# Mutating a minibinder against a MafI family immunity protein

The target is a MafI family immunity protein from Hymenobacter.

Target sequence: MRHRLKEWLGPDKSGVLVKQLLVEAERLGLPSRDTTIAQEYLDYAEWGLAFEHIVTQIFEYAISLTASFYEQVEVCAESMKMPPEAYSILLLLVKK

Starting binder: MSRRERRRLRRRVIRNAFDAAILADRAEEPLRRLERRGDPRYPRARRVYDEADRRQRAVASRLGSGDYEELDRELDRIFDLFEILFDLLE

Co-folded model of the target and the binder:
Amino acid sequence: MRHRLKEWLGPDKSGVLVKQLLVEAERLGLPSRDTTIAQEYLDYAEWGLAFEHIVTQIFEYAISLTASFYEQVEVCAESMKMPPEAYSILLLLVKK
Amino acid sequence: MSRRERRRLRRRVIRNAFDAAILADRAEEPLRRLERRGDPRYPRARRVYDEADRRQRAVASRLGSGDYEELDRELDRIFDLFEILFDLLE
């Protein structure tokens, strides 16, 4: 990352990261009902609730994940300082 | 490339793709401000923004592809575009 660009990044922008995670979850097959619910949480700046909804519904639908997506979940959770317990159940869905 | 090296590259690519998305978000208000004040830099800033945003969204959609070396190079180019953009935005 270039030094000048770090100045523009500024403080943590968890809403942007969760929004991007939602787009990727939709591509993996998260149903529109749940992407709508997560987006509503994002519209009200409830980043944590949006993230939790995405994670719990991915698990409920047993959506197959790549290692890349799981790492995206980890990066997003780190930005919100969430413990691994919030998402580690998703490891069961990661293809090897 | 070893498994450890590949995992490190993947994480770098993911982190950088997120940073690119953040930069796109950060540019929106300054870009609107240039438009509102009729700044002569606006047409060029808009074109640079549109290309950077288009490319960063494409990278995000390809994070599952496994083409991490290609994506890493693409992100370098995307960051070049954002440097140009932010110079235009002051």

All structures and binding effects described here are computed predictions, not measurements.

## Phe18 to Leu

Problem: Phe18, in the binder's first helix, rests against target Leu17, Gln20, Gln72 and Val75. Does mutating it to Leu help or hurt?

Solution: It helps predicted binding, and this variant becomes the working design. Leu18 keeps all those partners except Gln20, which binder Ala21 picks up, and binder Asp19 gains a salt bridge to target Lys13. The smaller hydrophobic side chain may let the helix settle better.

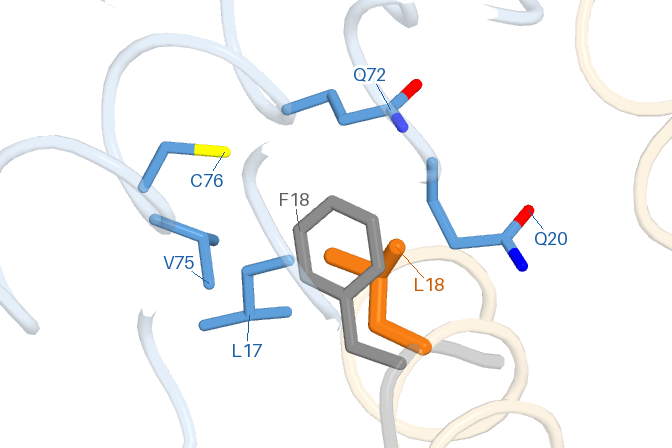
Phe18 to Leu, with the old side chain gray, the new one orange, and target Leu17, Gln20, Gln72 and Val75 blue. In every panel, a dashed line is a polar contact in that particular model; only those that persist from model to model count as bonds in the text.

## Glu90 to Gly

Problem: Glu90, the binder's last residue, only grazes target Trp8. Does Gly here leave binding better or worse?

Solution: Neither; predicted binding looks about equal, so Glu90 stays. Gly makes no lasting target contact, and there was probably little to lose.

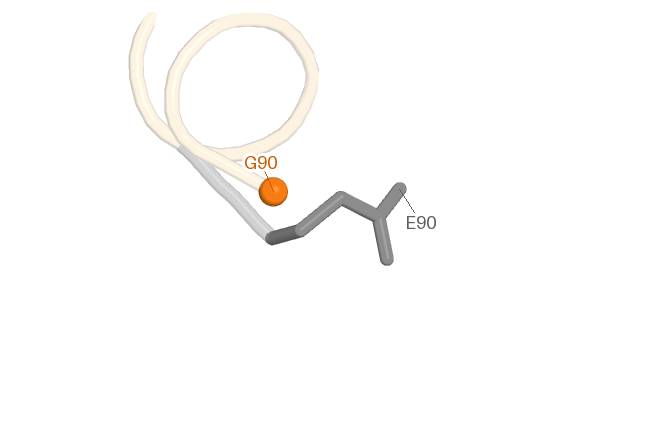
Glu90 to Gly, with no target residue near enough to show.

## Ile22 to Val

Problem: Ile22, in the binder's first helix, contacts target Leu9, Lys13, Val16 and Leu17. Characterise the effect of shortening it to Val.

Solution: Strongly favourable: modelled binding improves greatly, and Val22 is carried forward. It gives up Leu17 but holds the others, while binder Leu18 now reaches target Gln20. Removing a methyl group may relieve crowding.

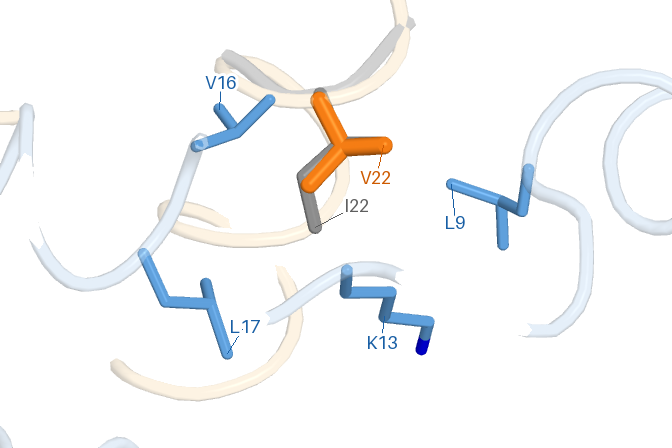
Ile22 to Val, beside target Leu9, Lys13, Val16 and Leu17.

## Arg26 to Val

Problem: Arg26, further along that binder helix, hydrogen-bonds to the backbone of target Trp8 and Leu9. Is the Val variant better, worse or the same as the working design?

Solution: Far worse in the prediction, so Arg26 stays. Val merely brushes Trp8, and binder Arg10 and Leu63 lose their hold on target Ser68, although binder Asp25 gains a salt bridge to target Lys19. Gripping this stretch of backbone probably takes a long hydrogen-bond donor.

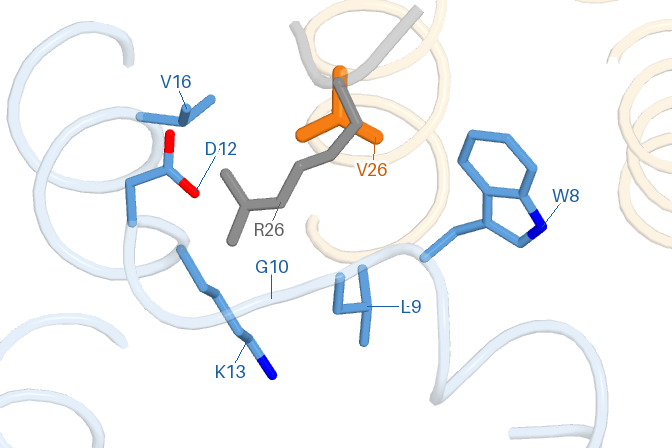
Arg26 to Val, near target Trp8, Leu9, Gly10 and Asp12.

## Phe79 to Met

Problem: Phe79, in the binder's third helix, lies against target Arg2 and Leu5. Is binding preserved with Met?

Solution: Yes, predicted binding is essentially preserved, and the working design keeps Phe79. Met covers the same residues, suggesting that a flexible hydrophobic chain can stand in for the ring.

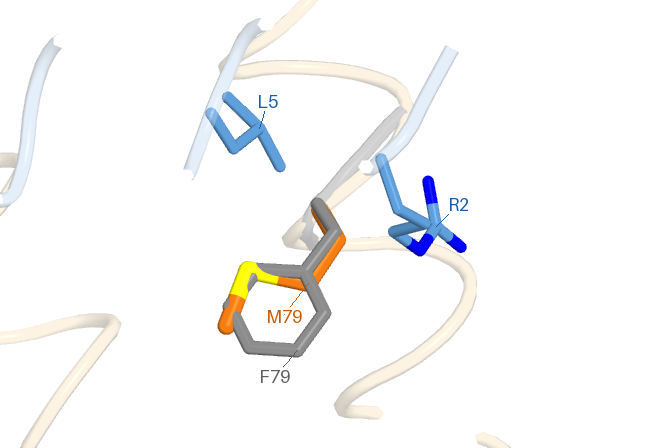
Phe79 to Met, beside target Arg2 and Leu5.

## Asp19 to Ile

Problem: Asp19, in the binder's first helix, touches target Leu9 and forms a salt bridge with target Lys13. Does Ile help or hurt?

Solution: It hurts predicted binding badly and is dropped. Ile still meets Leu9 but cannot pair with Lys13, and salt bridges earlier in the helix rearrange. Leaving the lysine without its partner is a likely cost.

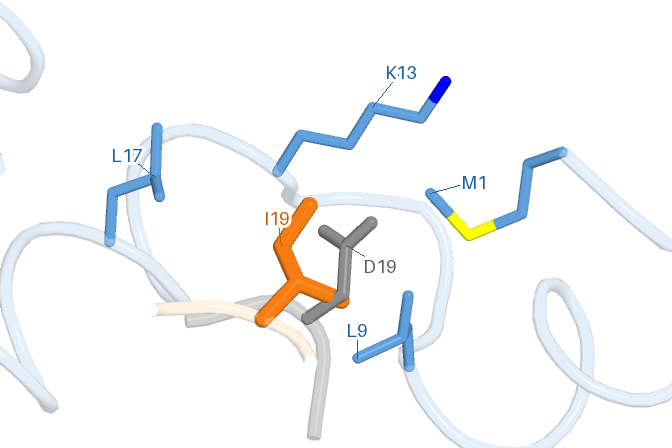
Asp19 to Ile, near target Met1, Leu9, Lys13 and Leu17.

## Ile14 to Val

Problem: Ile14, in the binder's first helix, sits against target Ser68, Glu71 and Gln72. Does Val leave binding better or worse?

Solution: Better, as computed, and Val14 joins the working design. It keeps the same partners, while binder Arg10 loses its salt bridge to target Glu71. A smaller side chain may fit more easily, but the contacts do not explain the gain.

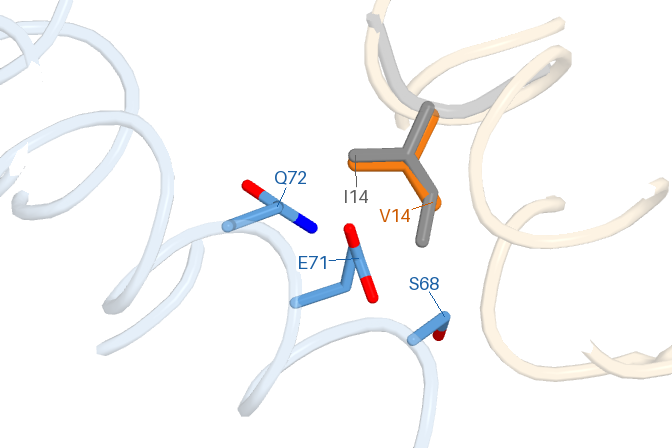
Ile14 to Val, beside target Ser68, Glu71 and Gln72.

## Leu18 to Ile

Problem: Binder Leu18 now nestles among target Leu17, Gln20, Gln72 and Val75. Characterise the effect of swapping it for its isomer, Ile.

Solution: Strongly unfavourable: predicted binding suffers greatly, and Leu18 stays. Ile holds Leu17 and Val75 but loses the glutamines. Size is unchanged, so branching next to the backbone is probably the wrong shape.

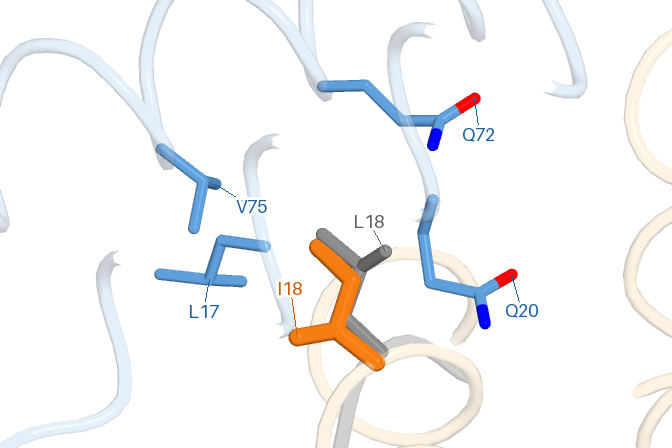
Leu18 to Ile, among target Leu17, Gln20, Gln72 and Val75.

## Ala21 to Glu

Problem: Ala21, in the binder's first helix, lightly touches target Val16 and Gln20. Is the Glu variant better, worse or the same?

Solution: Far worse in the model, so Ala21 remains. Glu presses against Gln20, which binder Leu18 no longer contacts. A larger, charged side chain may intrude where there is little room.

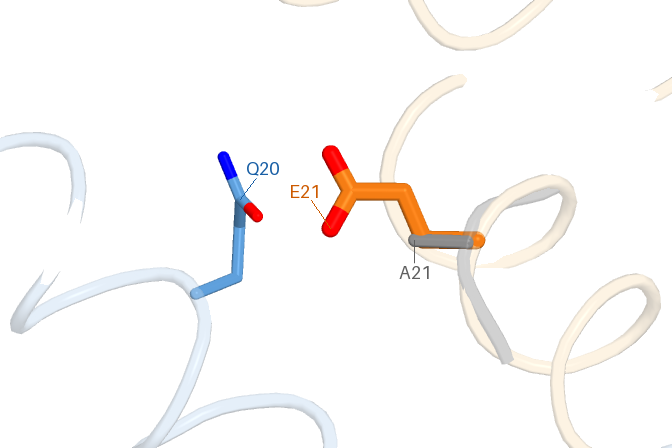
Ala21 to Glu, beside target Gln20.

## Leu18 to Val

Problem: Binder Leu18 spans target Leu17, Gln20, Gln72 and Val75. Is binding preserved when it shrinks to Val?

Solution: No, predicted binding is reduced, and Leu18 is kept. Val reaches only Leu17, so it seems too short. The contacts do not explain why it costs less than Ile.

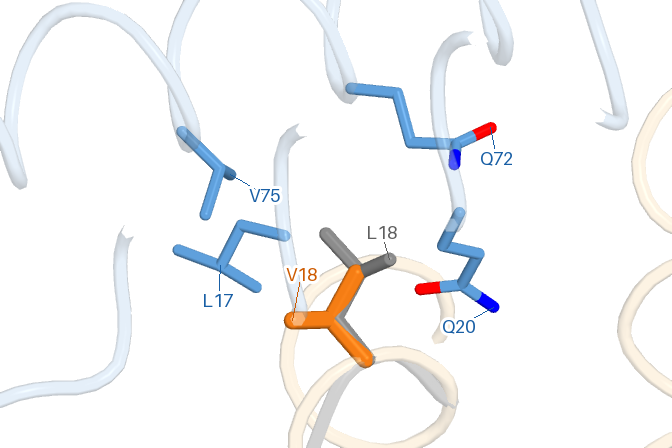
Leu18 to Val, among target Leu17, Gln20, Gln72 and Val75.

## Tyr68 to Phe

Problem: Tyr68, in the binder's third helix, skims target Ser68. Does removing its hydroxyl by mutation to Phe help or hurt?

Solution: Neither, by prediction, so Tyr68 stays. Phe makes the same glancing contact, which suggests that the hydroxyl contributes little.

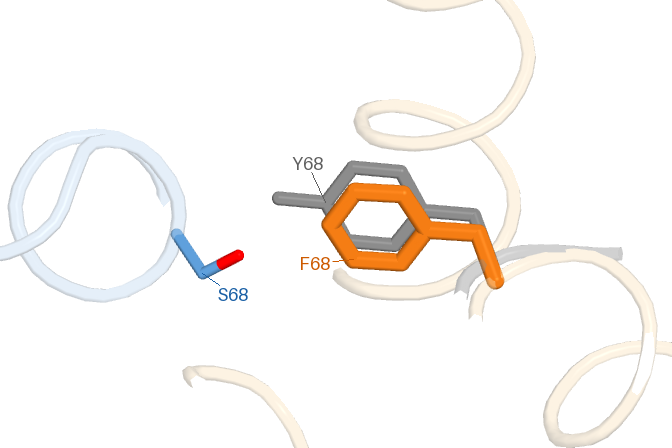
Tyr68 to Phe, near target Ser68.

## Asp25 to Arg

Problem: Asp25, in the binder's first helix, leans on target Val16. Does reversing its charge with Arg leave binding better or worse?

Solution: Worse, as modelled, and the mutation is set aside. Arg still touches Val16, while neighbouring binder Arg26 trades hydrogen bonds to the backbone of target Trp8 and Pro11 for Asp12. A negative charge may better suit a surface carrying target Lys13 and Lys19.

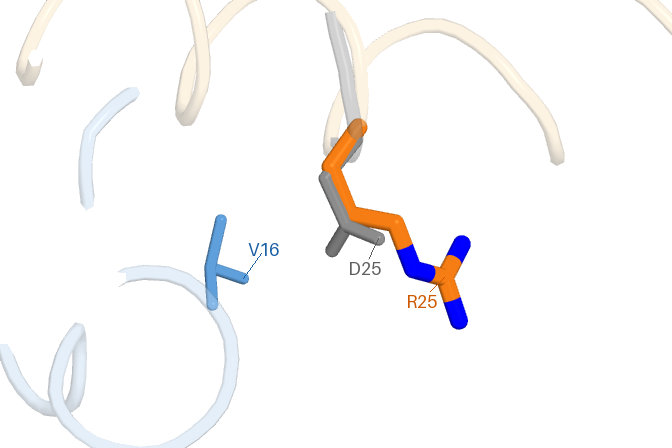
Asp25 to Arg, beside target Val16.

## Leu18 to Gln

Problem: Binder Leu18 meets both nonpolar target residues, Leu17 and Val75, and polar ones, Gln20 and Gln72. Characterise the effect of mutating it to Gln.

Solution: Strongly unfavourable: computed binding falls sharply, so Leu18 remains. Gln keeps Leu17 and Val75 and hydrogen-bonds to the backbone of Gln72, but loses Gln20. That bond probably cannot repay the cost of taking an amide out of water.

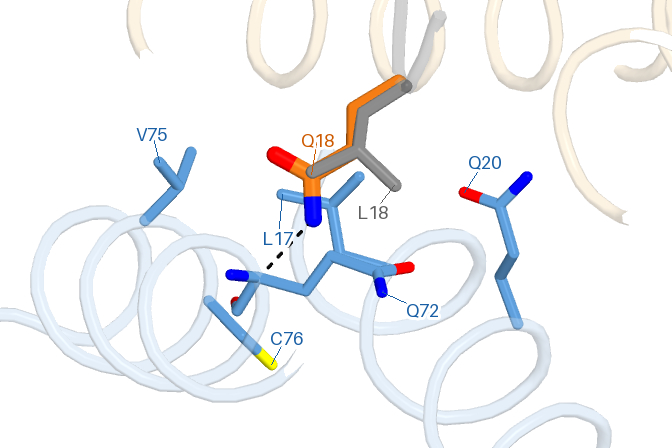
Leu18 to Gln, among target Leu17, Gln20, Gln72 and Val75.

## Leu23 to Arg

Problem: Leu23, in the binder's first helix, covers target Leu5, Trp8 and Leu9. Is the Arg variant better, worse or the same?

Solution: Far worse for predicted binding, and Leu23 stays. Arg retains only Leu9, binder Phe79 comes away from target Arg2 and Leu5, and binder Asp19 loses its salt bridge. A charge on this hydrophobic patch seems to unsettle the surrounding interface too.

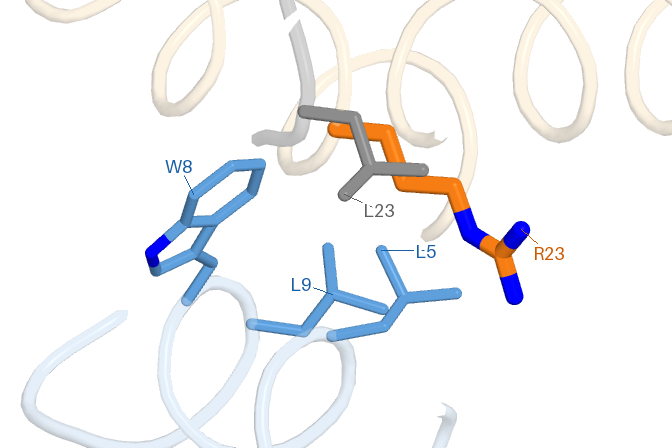
Leu23 to Arg, beside target Leu5, Trp8 and Leu9.

## Asp19 to Trp

Problem: Binder Asp19 rests on target Leu9 and pairs with target Lys13. Is binding preserved with Trp?

Solution: No, modelled binding is reduced, so Asp19 is kept. Trp spreads over target Leu9, Lys13 and Leu17, but the salt bridge is gone. The broader packing may partly compensate, which would explain a milder loss than with Ile.

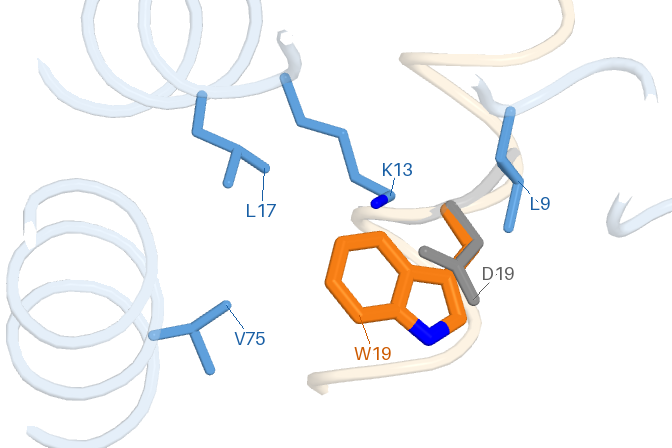
Asp19 to Trp, near target Leu9, Lys13, Leu17 and Val75.

## Asp25 to Ile

Problem: Binder Asp25 lies against the hydrophobic target residue Val16. Does Ile help or hurt?

Solution: It hurts predicted binding severely and is not kept. Ile also contacts Val16, while binder Arg26 loses its hydrogen bond to the backbone of target Trp8. Both replacements for Asp25 remove the acid and disturb Arg26, and either effect may matter. Why Ile fares worse than Arg is unclear.

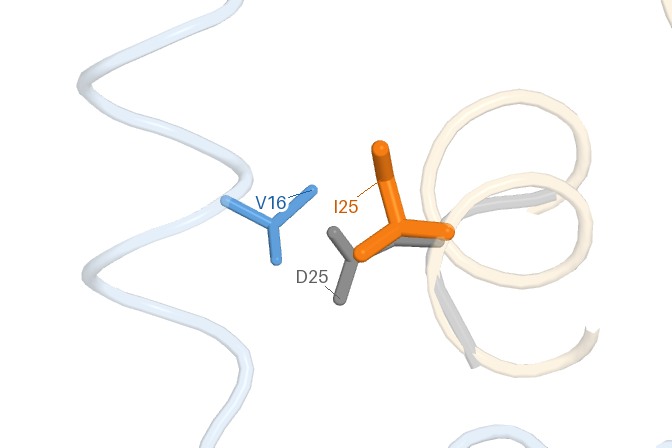
Asp25 to Ile, beside target Val16.

## Phe79 to Met, with Val14 present

Problem: Binder Phe79 still touches target Arg2 and Leu5, but the working design now carries Val14. Does Met at position 79 leave binding better or worse?

Solution: Neither; computed binding again looks about equal, and Phe79 stays. Met keeps both partners and adds a backbone hydrogen bond to Arg2, with no evident benefit.

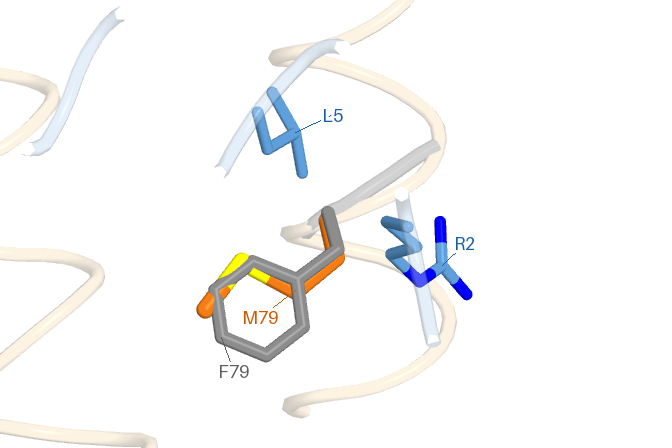
Phe79 to Met, next to target Arg2 and Leu5.

## Tyr68 to Arg

Problem: Binder Tyr68 makes only slight contact with target Ser68. Characterise the effect of mutating it to Arg.

Solution: Unfavourable: predicted binding suffers, and Tyr68 remains. Arg hydrogen-bonds to Ser68, while binder Leu18 loses target Gln20. The Phe variant loses that contact harmlessly, so the missing ring or added charge is a likelier cause.

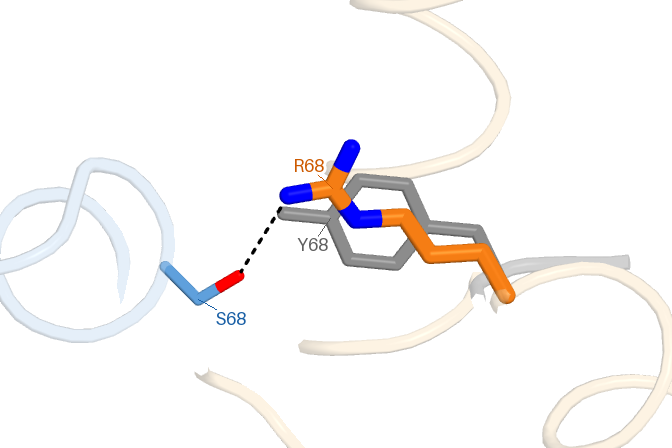
Tyr68 to Arg, near target Ser68.

## Leu63 to Tyr

Problem: Leu63, in the binder's second helix, hydrogen-bonds through its backbone to target Ser68. Is the Tyr variant better, worse or the same?

Solution: Worse in the prediction, so Leu63 stays. Tyr lies against Ser68 without that bond, and target Glu71 switches its salt bridge from binder Arg11 to Arg10. The bulky ring may push the backbone out of position.

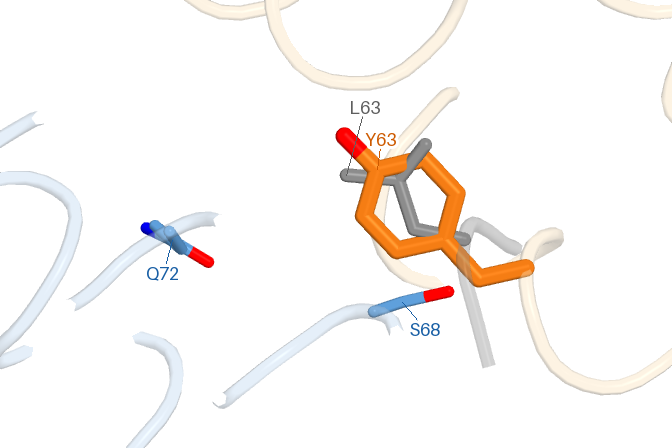
Leu63 to Tyr, near target Ser68 and Gln72.

## The final design and what the target wants

The best design carries Ile14 to Val, Phe18 to Leu and Ile22 to Val. It is predicted to bind far better than the start, with a confidently modelled interface.

Final binder: MSRRERRRLRRRVVRNALDAAVLADRAEEPLRRLERRGDPRYPRARRVYDEADRRQRAVASRLGSGDYEELDRELDRIFDLFEILFDLLE

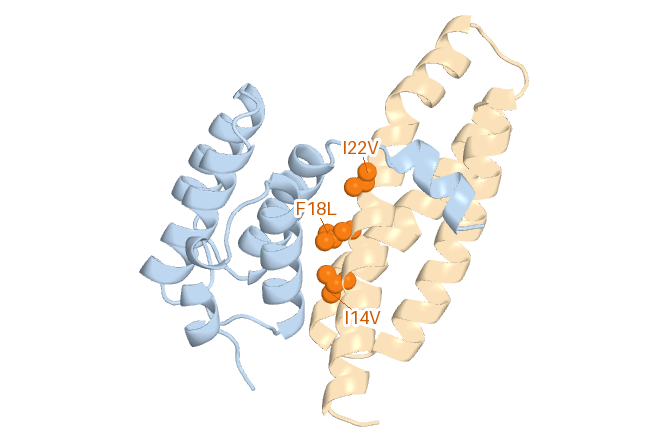
The final complex, with the target pale blue, the binder pale orange and the mutated side chains as orange spheres.

The predictions favour an interface carried by the binder's first helix, with modestly sized hydrophobic side chains. Val14 faces target Ser68, Glu71 and Gln72, and Val22 faces target Leu9, Lys13 and Val16. Position 18 does best with Leu, reaching from target Leu17 to Val75, while Leu23 covers target Leu5, Trp8 and Leu9. From the binder's third helix, either Phe or Met at 79 also covers target Leu5.

Around this core, the predictions favour binder Asp19 paired with target Lys13, Asp at 25, Arg26 bonded to the target backbone, and Leu63 with its backbone bonded to target Ser68. They also prefer a small residue at binder position 21 and an aromatic one at 68. They argue against stripping out those polar interactions, putting Ile, Val or Gln at 18, or placing a charge at 21 or 23.